The surface this binder covers, on an N-acetyltransferase from the Terrabacteria group, runs from a pair of strands across neighbouring loops to the face of a helix. Every structure and outcome we discuss is a computed prediction, and none comes from a laboratory measurement.

Here is the target: MEYTYLDHELYIMKEEHHYLLHVTFPLYDTGVVNINHTFVDPSLRGQGVASKMMHETMKFLQSKDLKVVATCPYAVVWLKKHKEYQSMIRQDLMDHLGTECVI

And here is the starting design, a 92-residue minibinder: VHLPYYYEFKQSFAIDDDIAEDMVKYLLKQARRLLTILETSKNDDDTTTTTIISTIKSMLDYVEELGEEYGGISSDDAKESKRLRRQVKKAQ

Co-folded model of the target and the binder:
Amino acid sequence: MEYTYLDHELYIMKEEHHYLLHVTFPLYDTGVVNINHTFVDPSLRGQGVASKMMHETMKFLQSKDLKVVATCPYAVVWLKKHKEYQSMIRQDLMDHLGTECVI
Amino acid sequence: VHLPYYYEFKQSFAIDDDIAEDMVKYLLKQARRLLTILETSKNDDDTTTTTIISTIKSMLDYVEELGEEYGGISSDDAKESKRLRRQVKKAQ
Repeated sequence: MEYTYLDHELYIMKEEHHYLLHVTFPLYDTGVVNINHTFVDPSLRGQGVASKMMHETMKFLQSKDLKVVATCPYAVVWLKKHKEYQSMIRQDLMDHLGTECVI
Repeated sequence: VHLPYYYEFKQSFAIDDDIAEDMVKYLLKQARRLLTILETSKNDDDTTTTTIISTIKSMLDYVEELGEEYGGISSDDAKESKRLRRQVKKAQ
């Protein structure tokens, strides 16, 4: 399977309008993206695809010298378990996510 | 630049039971934090209050979806989700 990489998303599409997997990471601040959505098609469940997708995402963001926050629950939990990417995470910004009432 | 609340949850299905449980606990923790902010806020800004309430509801909806997709959630987590929904309803 071959990934498509765009500025603020990556995906593999099964067919028109149907993702096999999809990650979005819109700009959060200068040089910082927010991984705010992850998706893996149910047909790929139990194959380690979500974890491979996250590794591919982090490698891509690393290659662009970007830092990361995450609001997607899967991404948050995954990143806590993958300390190899800790230097890319803006923990200072993440400590304020979900607790500030400013939109 | 704004600090967005997390709130879109078209989410991948967990690869194993451990991550789904961790996701549920994370969502409940964040919903609880937001509810505490709502209850202790001196802010009378209706837009901010509405956004916080909507966000908590979305997090609790996702907990239910995870339970449905992955064979249920623990009894304790289900009780906590229901408790938080009641508290959100009171805050409206």

At the outset, the binder's long opening loop lies along the target's His37, Phe39 and Cys101, while its first helix covers the target's Pro73, Tyr74 and Val77. Each candidate adds two mutations to the best design so far, which we call the reference.

## Candidate 1

Leu3Phe with Asp22Ser leaves predicted binding about the same. Loop position 3 loses its faint target contacts. In the first helix, Ser22 still meets the target's Val77 but cannot form a salt bridge with its Lys81. The binder shifts and its Asp18 takes over that bridge, which may compensate. We keep the reference.

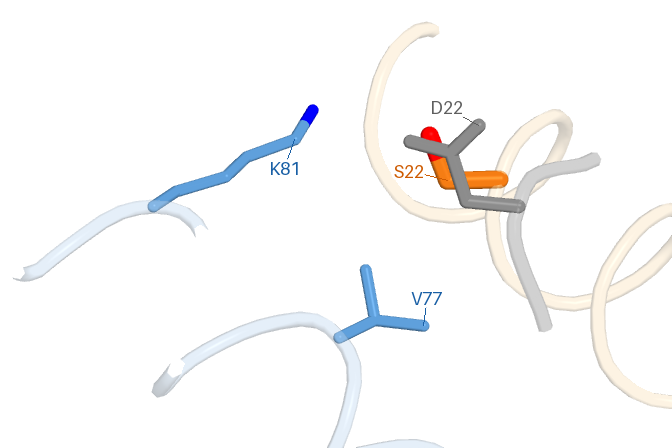
Asp22Ser beside the target's Val77 and Lys81, with the old side chain gray, the new one orange and target residues blue. Throughout, dashed lines are the polar contacts of just the one model drawn; the text counts only contacts that most of the models share.

## Candidate 2

Pro4His and Thr51Ile make no real difference to predicted binding. Neither position, in the loop or the second helix, holds the target steadily before or after. A shifted pose adds hydrogen bonds to the target's Thr38 but separates binder Tyr62 from the target's Pro73. Neither mutation stays.

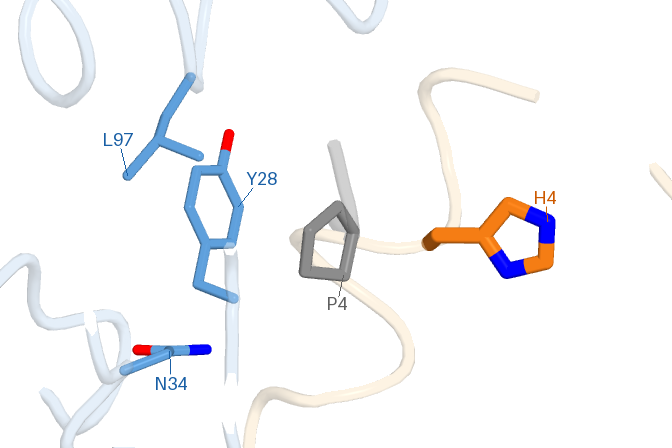
Pro4His with the target's Tyr28, Asn34 and Leu97.

## Candidate 3

With Gln11Trp and Leu34Thr, predicted binding is essentially unchanged. The large tryptophan only grazes the target's His37 and Pro73, much as glutamine grazed His37, and helix position 34 makes no lasting contact either way. The reference stands.

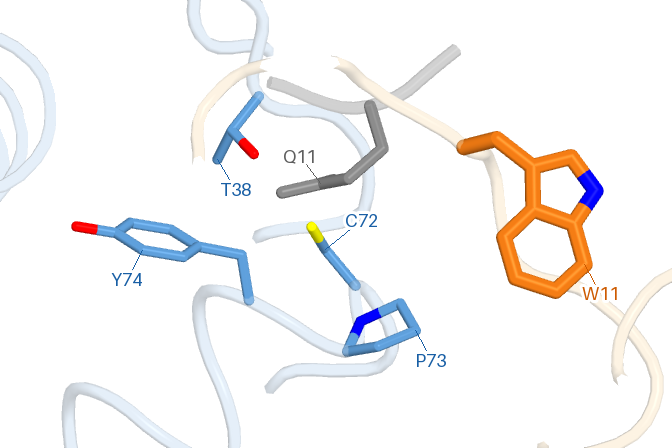
Gln11Trp with the target's Thr38, Cys72, Pro73 and Tyr74.

## Candidate 4

Leu3Lys together with Tyr5Phe is predicted to strengthen binding. Like leucine, Lys3 only brushes the target, though its positive charge may suit the target's nearby Glu100. Phe5 rests against the target's Cys101 as tyrosine did, without a hydroxyl to accommodate. Binder Arg33 also gains a hydrogen bond to the target's Asp95 backbone. We cannot divide the credit, and the pair becomes our reference.

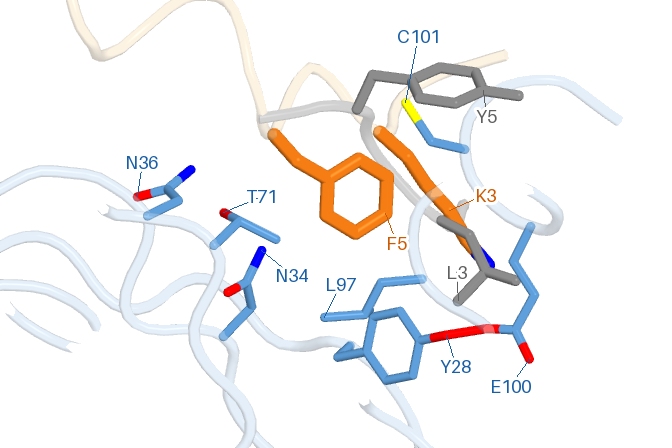
Tyr5Phe and Leu3Lys near the target's Tyr28, Leu97, Glu100 and Cys101, with the old binder laid onto the new pose.

## Candidate 5

Phe13Tyr plus Ile19Gly holds predicted binding roughly level. As the pose moves, loop position 13 exchanges a hydrogen bond with the target's Arg45 for a backbone pairing with its Thr38 and contact with its Phe39. Glycine gives up isoleucine's packing against the target's Tyr74, Val77 and Lys81. Gain and loss may cancel, and we keep neither mutation.

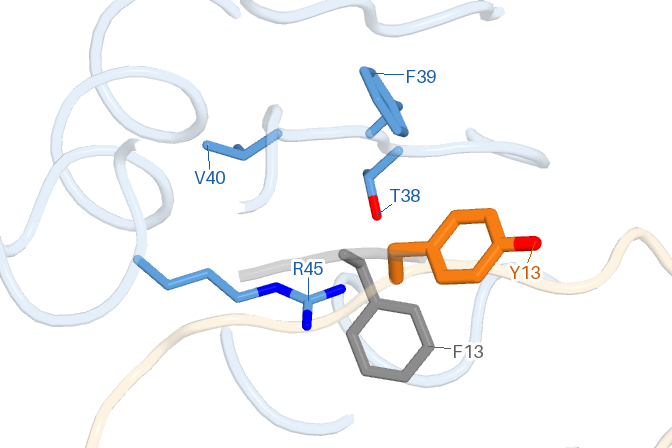
Phe13Tyr with the target's Thr38, Phe39, Val40 and Arg45.

## Candidate 6

Val1Thr and Met23Phe are predicted to weaken binding greatly. Position 1 has no steady contact in either form. Met23, in the first helix, fits against the target's Pro73, Tyr74 and Val77. Phenylalanine loses Tyr74, the binder shifts, and its Leu27 leaves Pro73. A rigid ring may fit poorly where a flexible chain sat. The reference remains.

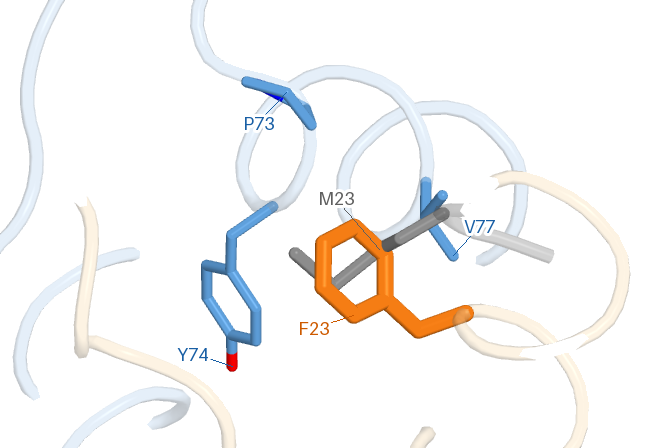
Met23Phe against the target's Pro73, Tyr74 and Val77.

## Candidate 7

For Ala14Val with Met23Phe, the prediction is much weaker binding. Loop residue Val14 reaches more of the target than alanine did, including Thr38, Phe39 and Tyr74, but in the altered pose Phe23 loses the target's Val77. Two large losses now share Phe23, which makes it the suspect, although it never appears alone. We drop both.

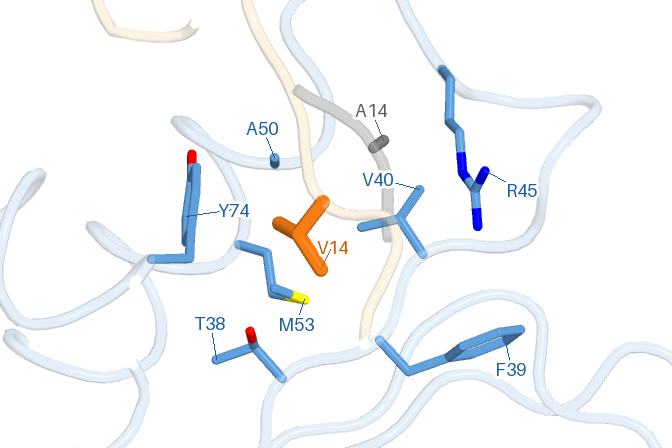
Ala14Val among the target's Thr38, Phe39, Val40, Arg45, Ala50 and Tyr74.

## Candidate 8

Asp16Glu combined with Tyr62Lys is predicted to weaken binding. Loop residue Asp16 lightly touches the target around Gly46 to Ser51, whereas the longer glutamate finds no stable contact. In the second helix, lysine loses tyrosine's contact with the target's Pro73, a ring well suited to aromatic partners. Either change could be responsible, and neither is kept.

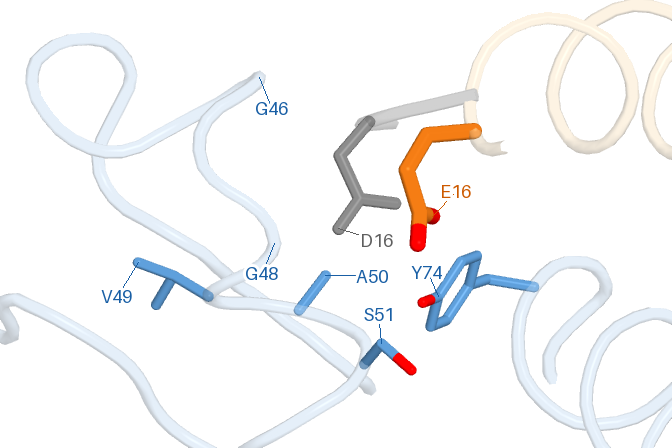
Asp16Glu near the target's Gly46, Ala50, Ser51 and Tyr74.

## Candidate 9

Phe5Tyr and Ser12Pro lower the predicted binding strength. With its hydroxyl restored, position 5 leaves the target's Cys101. Pro12 trades serine's light touch on the target's Phe39 for a backbone hydrogen bond to its Arg45. This fits a preference for phenylalanine at 5, but proline may also constrain the loop. The reference holds.

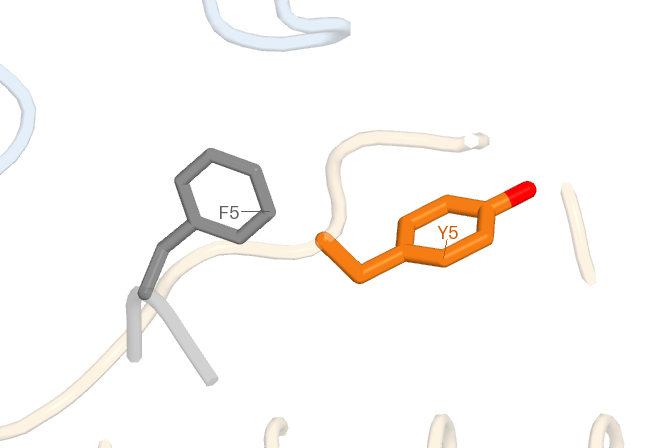
Phe5Tyr, with the old binder laid onto the new pose and no target residue close enough to draw.

## Candidate 10

Glu8Asp with Leu34Val is expected to weaken binding. Either acid at loop position 8 just skims the target's Asn36, and valine loses only leucine's marginal contact with the target's Gly98. Such small differences do not explain the outcome. We discard the pair.

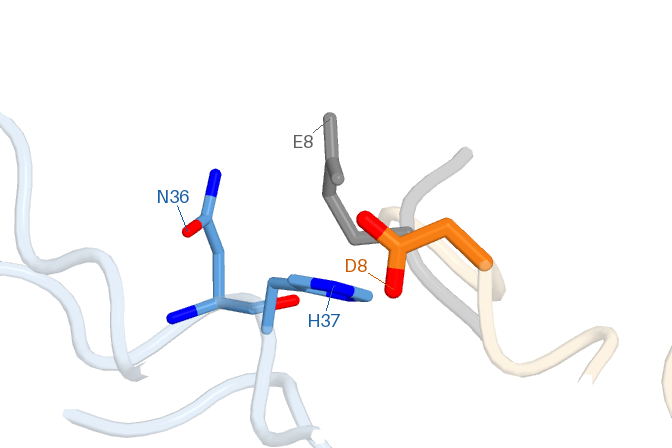
Glu8Asp beside the target's Asn36 and His37.

## Candidate 11

With Glu8Lys and Ile37Thr, predicted binding weakens. Lys8 loses the faint contact with the target's Asn36. In the first helix, the smaller, polar threonine gives up isoleucine's contact with the target's Thr99, and the pose moves. Shortening Glu8 and reversing its charge have both accompanied losses, each with another mutation present. The reference is unchanged.

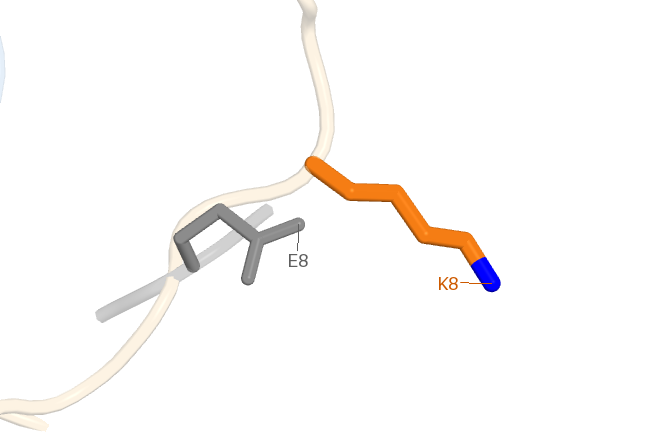
Glu8Lys, with the old binder laid onto the new pose and no target residue near enough to show.

## Candidate 12

Phe9Trp and Glu69Leu leave predicted binding about where it was. Either ring at loop position 9 lies against the target's Pro73. Leucine in the second helix forfeits the salt bridge to the target's Arg45, while the shifted loop gains hydrogen bonds to the target's Tyr28 and Thr38, perhaps offsetting it. We carry neither forward.

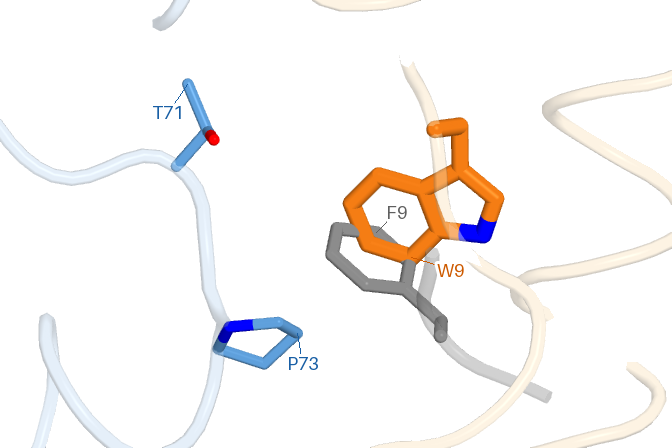
Phe9Trp by the target's Thr71 and Pro73, with the old binder laid onto the new pose.

## Candidate 13

Phe9Val paired with Ile19Leu is predicted to strengthen binding. The smaller Val9 meets the target's Thr71 instead of its Pro73. Leu19 keeps the target's Tyr74, Val77 and Lys81 and adds Trp78, so its different branching may suit this largely hydrophobic helix face. The pose shifts, and binder Phe5 pairs its backbone with the target's Leu97. This is our new reference.

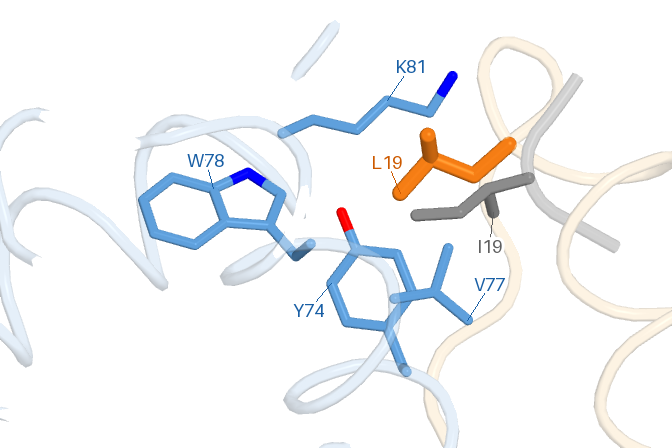
Ile19Leu against the target's Tyr74, Val77, Trp78 and Lys81.

## Candidate 14

Lys10Arg and Ala14Gly bring a large predicted weakening of binding. In the current reference, these loop residues form backbone hydrogen bonds with a target strand, Lys10 to Asn36 and Ala14 to Thr38. Both pairings vanish as the binder moves. Glycine's flexibility may loosen the loop, or arginine may displace it. We retain the reference.

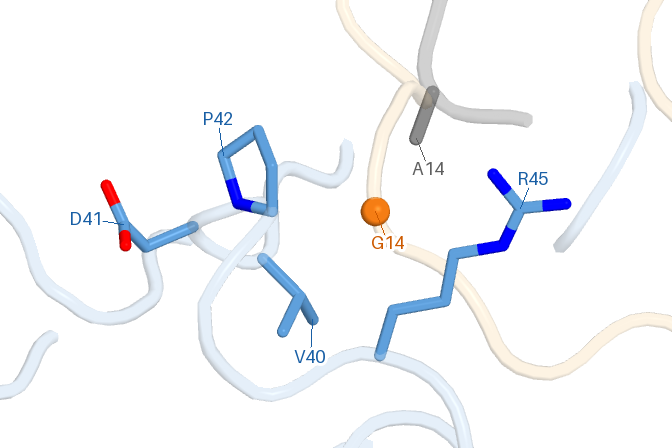
Ala14Gly near the target's Val40, Asp41, Pro42 and Arg45, with the old binder laid onto the new pose.

## Candidate 15

Val9Met with Ser12Glu strengthens predicted binding. The longer, flexible methionine spans both Thr71 and Pro73 of the target, which valine and phenylalanine reached only singly. Glu12 hydrogen-bonds to the target's His37, as serine did, and also lies against that residue and Phe39. Added reach plausibly helps at either position, and both mutations enter the reference.

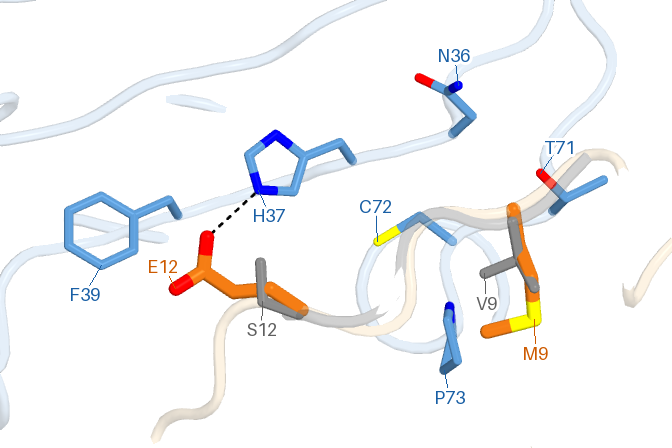
Val9Met and Ser12Glu with the target's His37, Phe39, Thr71 and Pro73.

## Candidate 16

Ala14Leu and Tyr26Asp are predicted to weaken binding sharply. Leu14 loses alanine's hydrogen bonds to the target's Thr38 and its contact with Tyr74, perhaps for lack of room. In the first helix, aspartate trades tyrosine's coverage of the target's Pro73, Val76 and Val77 for a salt bridge to its Lys80, probably a poor exchange. The pose shifts, and neither mutation is kept.

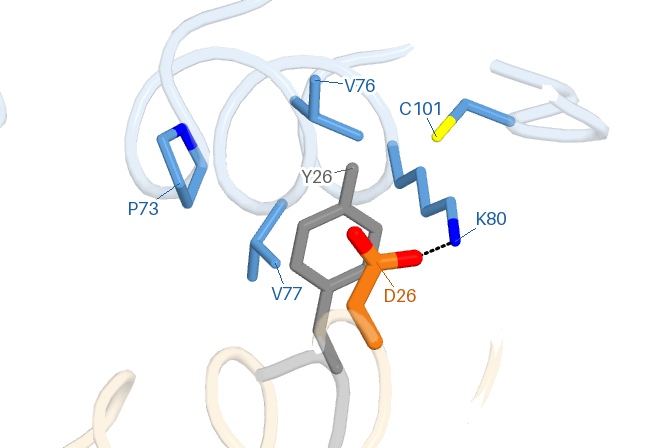
Tyr26Asp with the target's Pro73, Val76, Val77 and Lys80.

## What the predictions favor

The best design overall is candidate 15, carrying Leu3Lys, Tyr5Phe, Phe9Met, Ser12Glu and Ile19Leu. It is predicted to bind far more strongly than the start, with a confidently modelled interface.

Its sequence is: VHKPFYYEMKQEFAIDDDLAEDMVKYLLKQARRLLTILETSKNDDDTTTTTIISTIKSMLDYVEELGEEYGGISSDDAKESKRLRRQVKKAQ

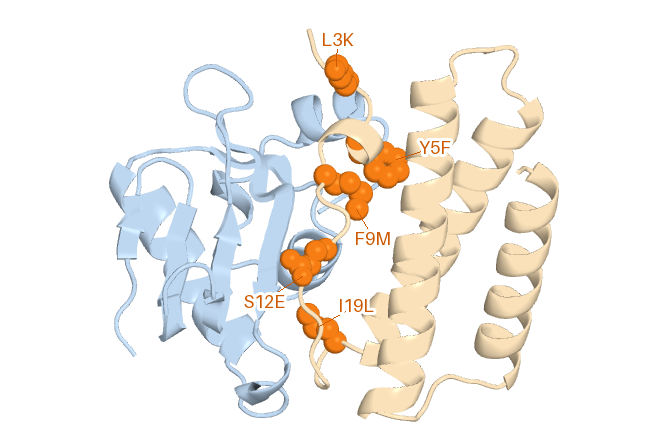
The whole final complex, target pale blue and binder pale orange, with side chains that differ from the start as orange spheres.

Because mutations came in pairs, preferences at single positions remain inferences. The predictions favor hydrophobic cover over the target's Pro73, Tyr74, Val76, Val77 and Trp78, supplied by the binder's Met9, Leu19, Met23, Tyr26 and Leu27. They also favor a loop secured through its backbone, with binder Phe5, Lys10 and Ala14 bonded to the target's Leu97, Asn36 and Thr38, and binder Glu12 reaching the target's His37 and Phe39.

Salt bridges link binder Asp22, Arg33 and Glu69 to the target's Lys81, Glu100 and Arg45, respectively, though those from 22 and 69 appeared dispensable in earlier poses.

In the binder, the predictions argue most strongly against phenylalanine at 23, replacing the small Ala14, and exchanging the Tyr26 ring for an acid. More tentatively, they favor keeping Glu8, Asp16, Ile37 and Tyr62, and avoiding proline at 12.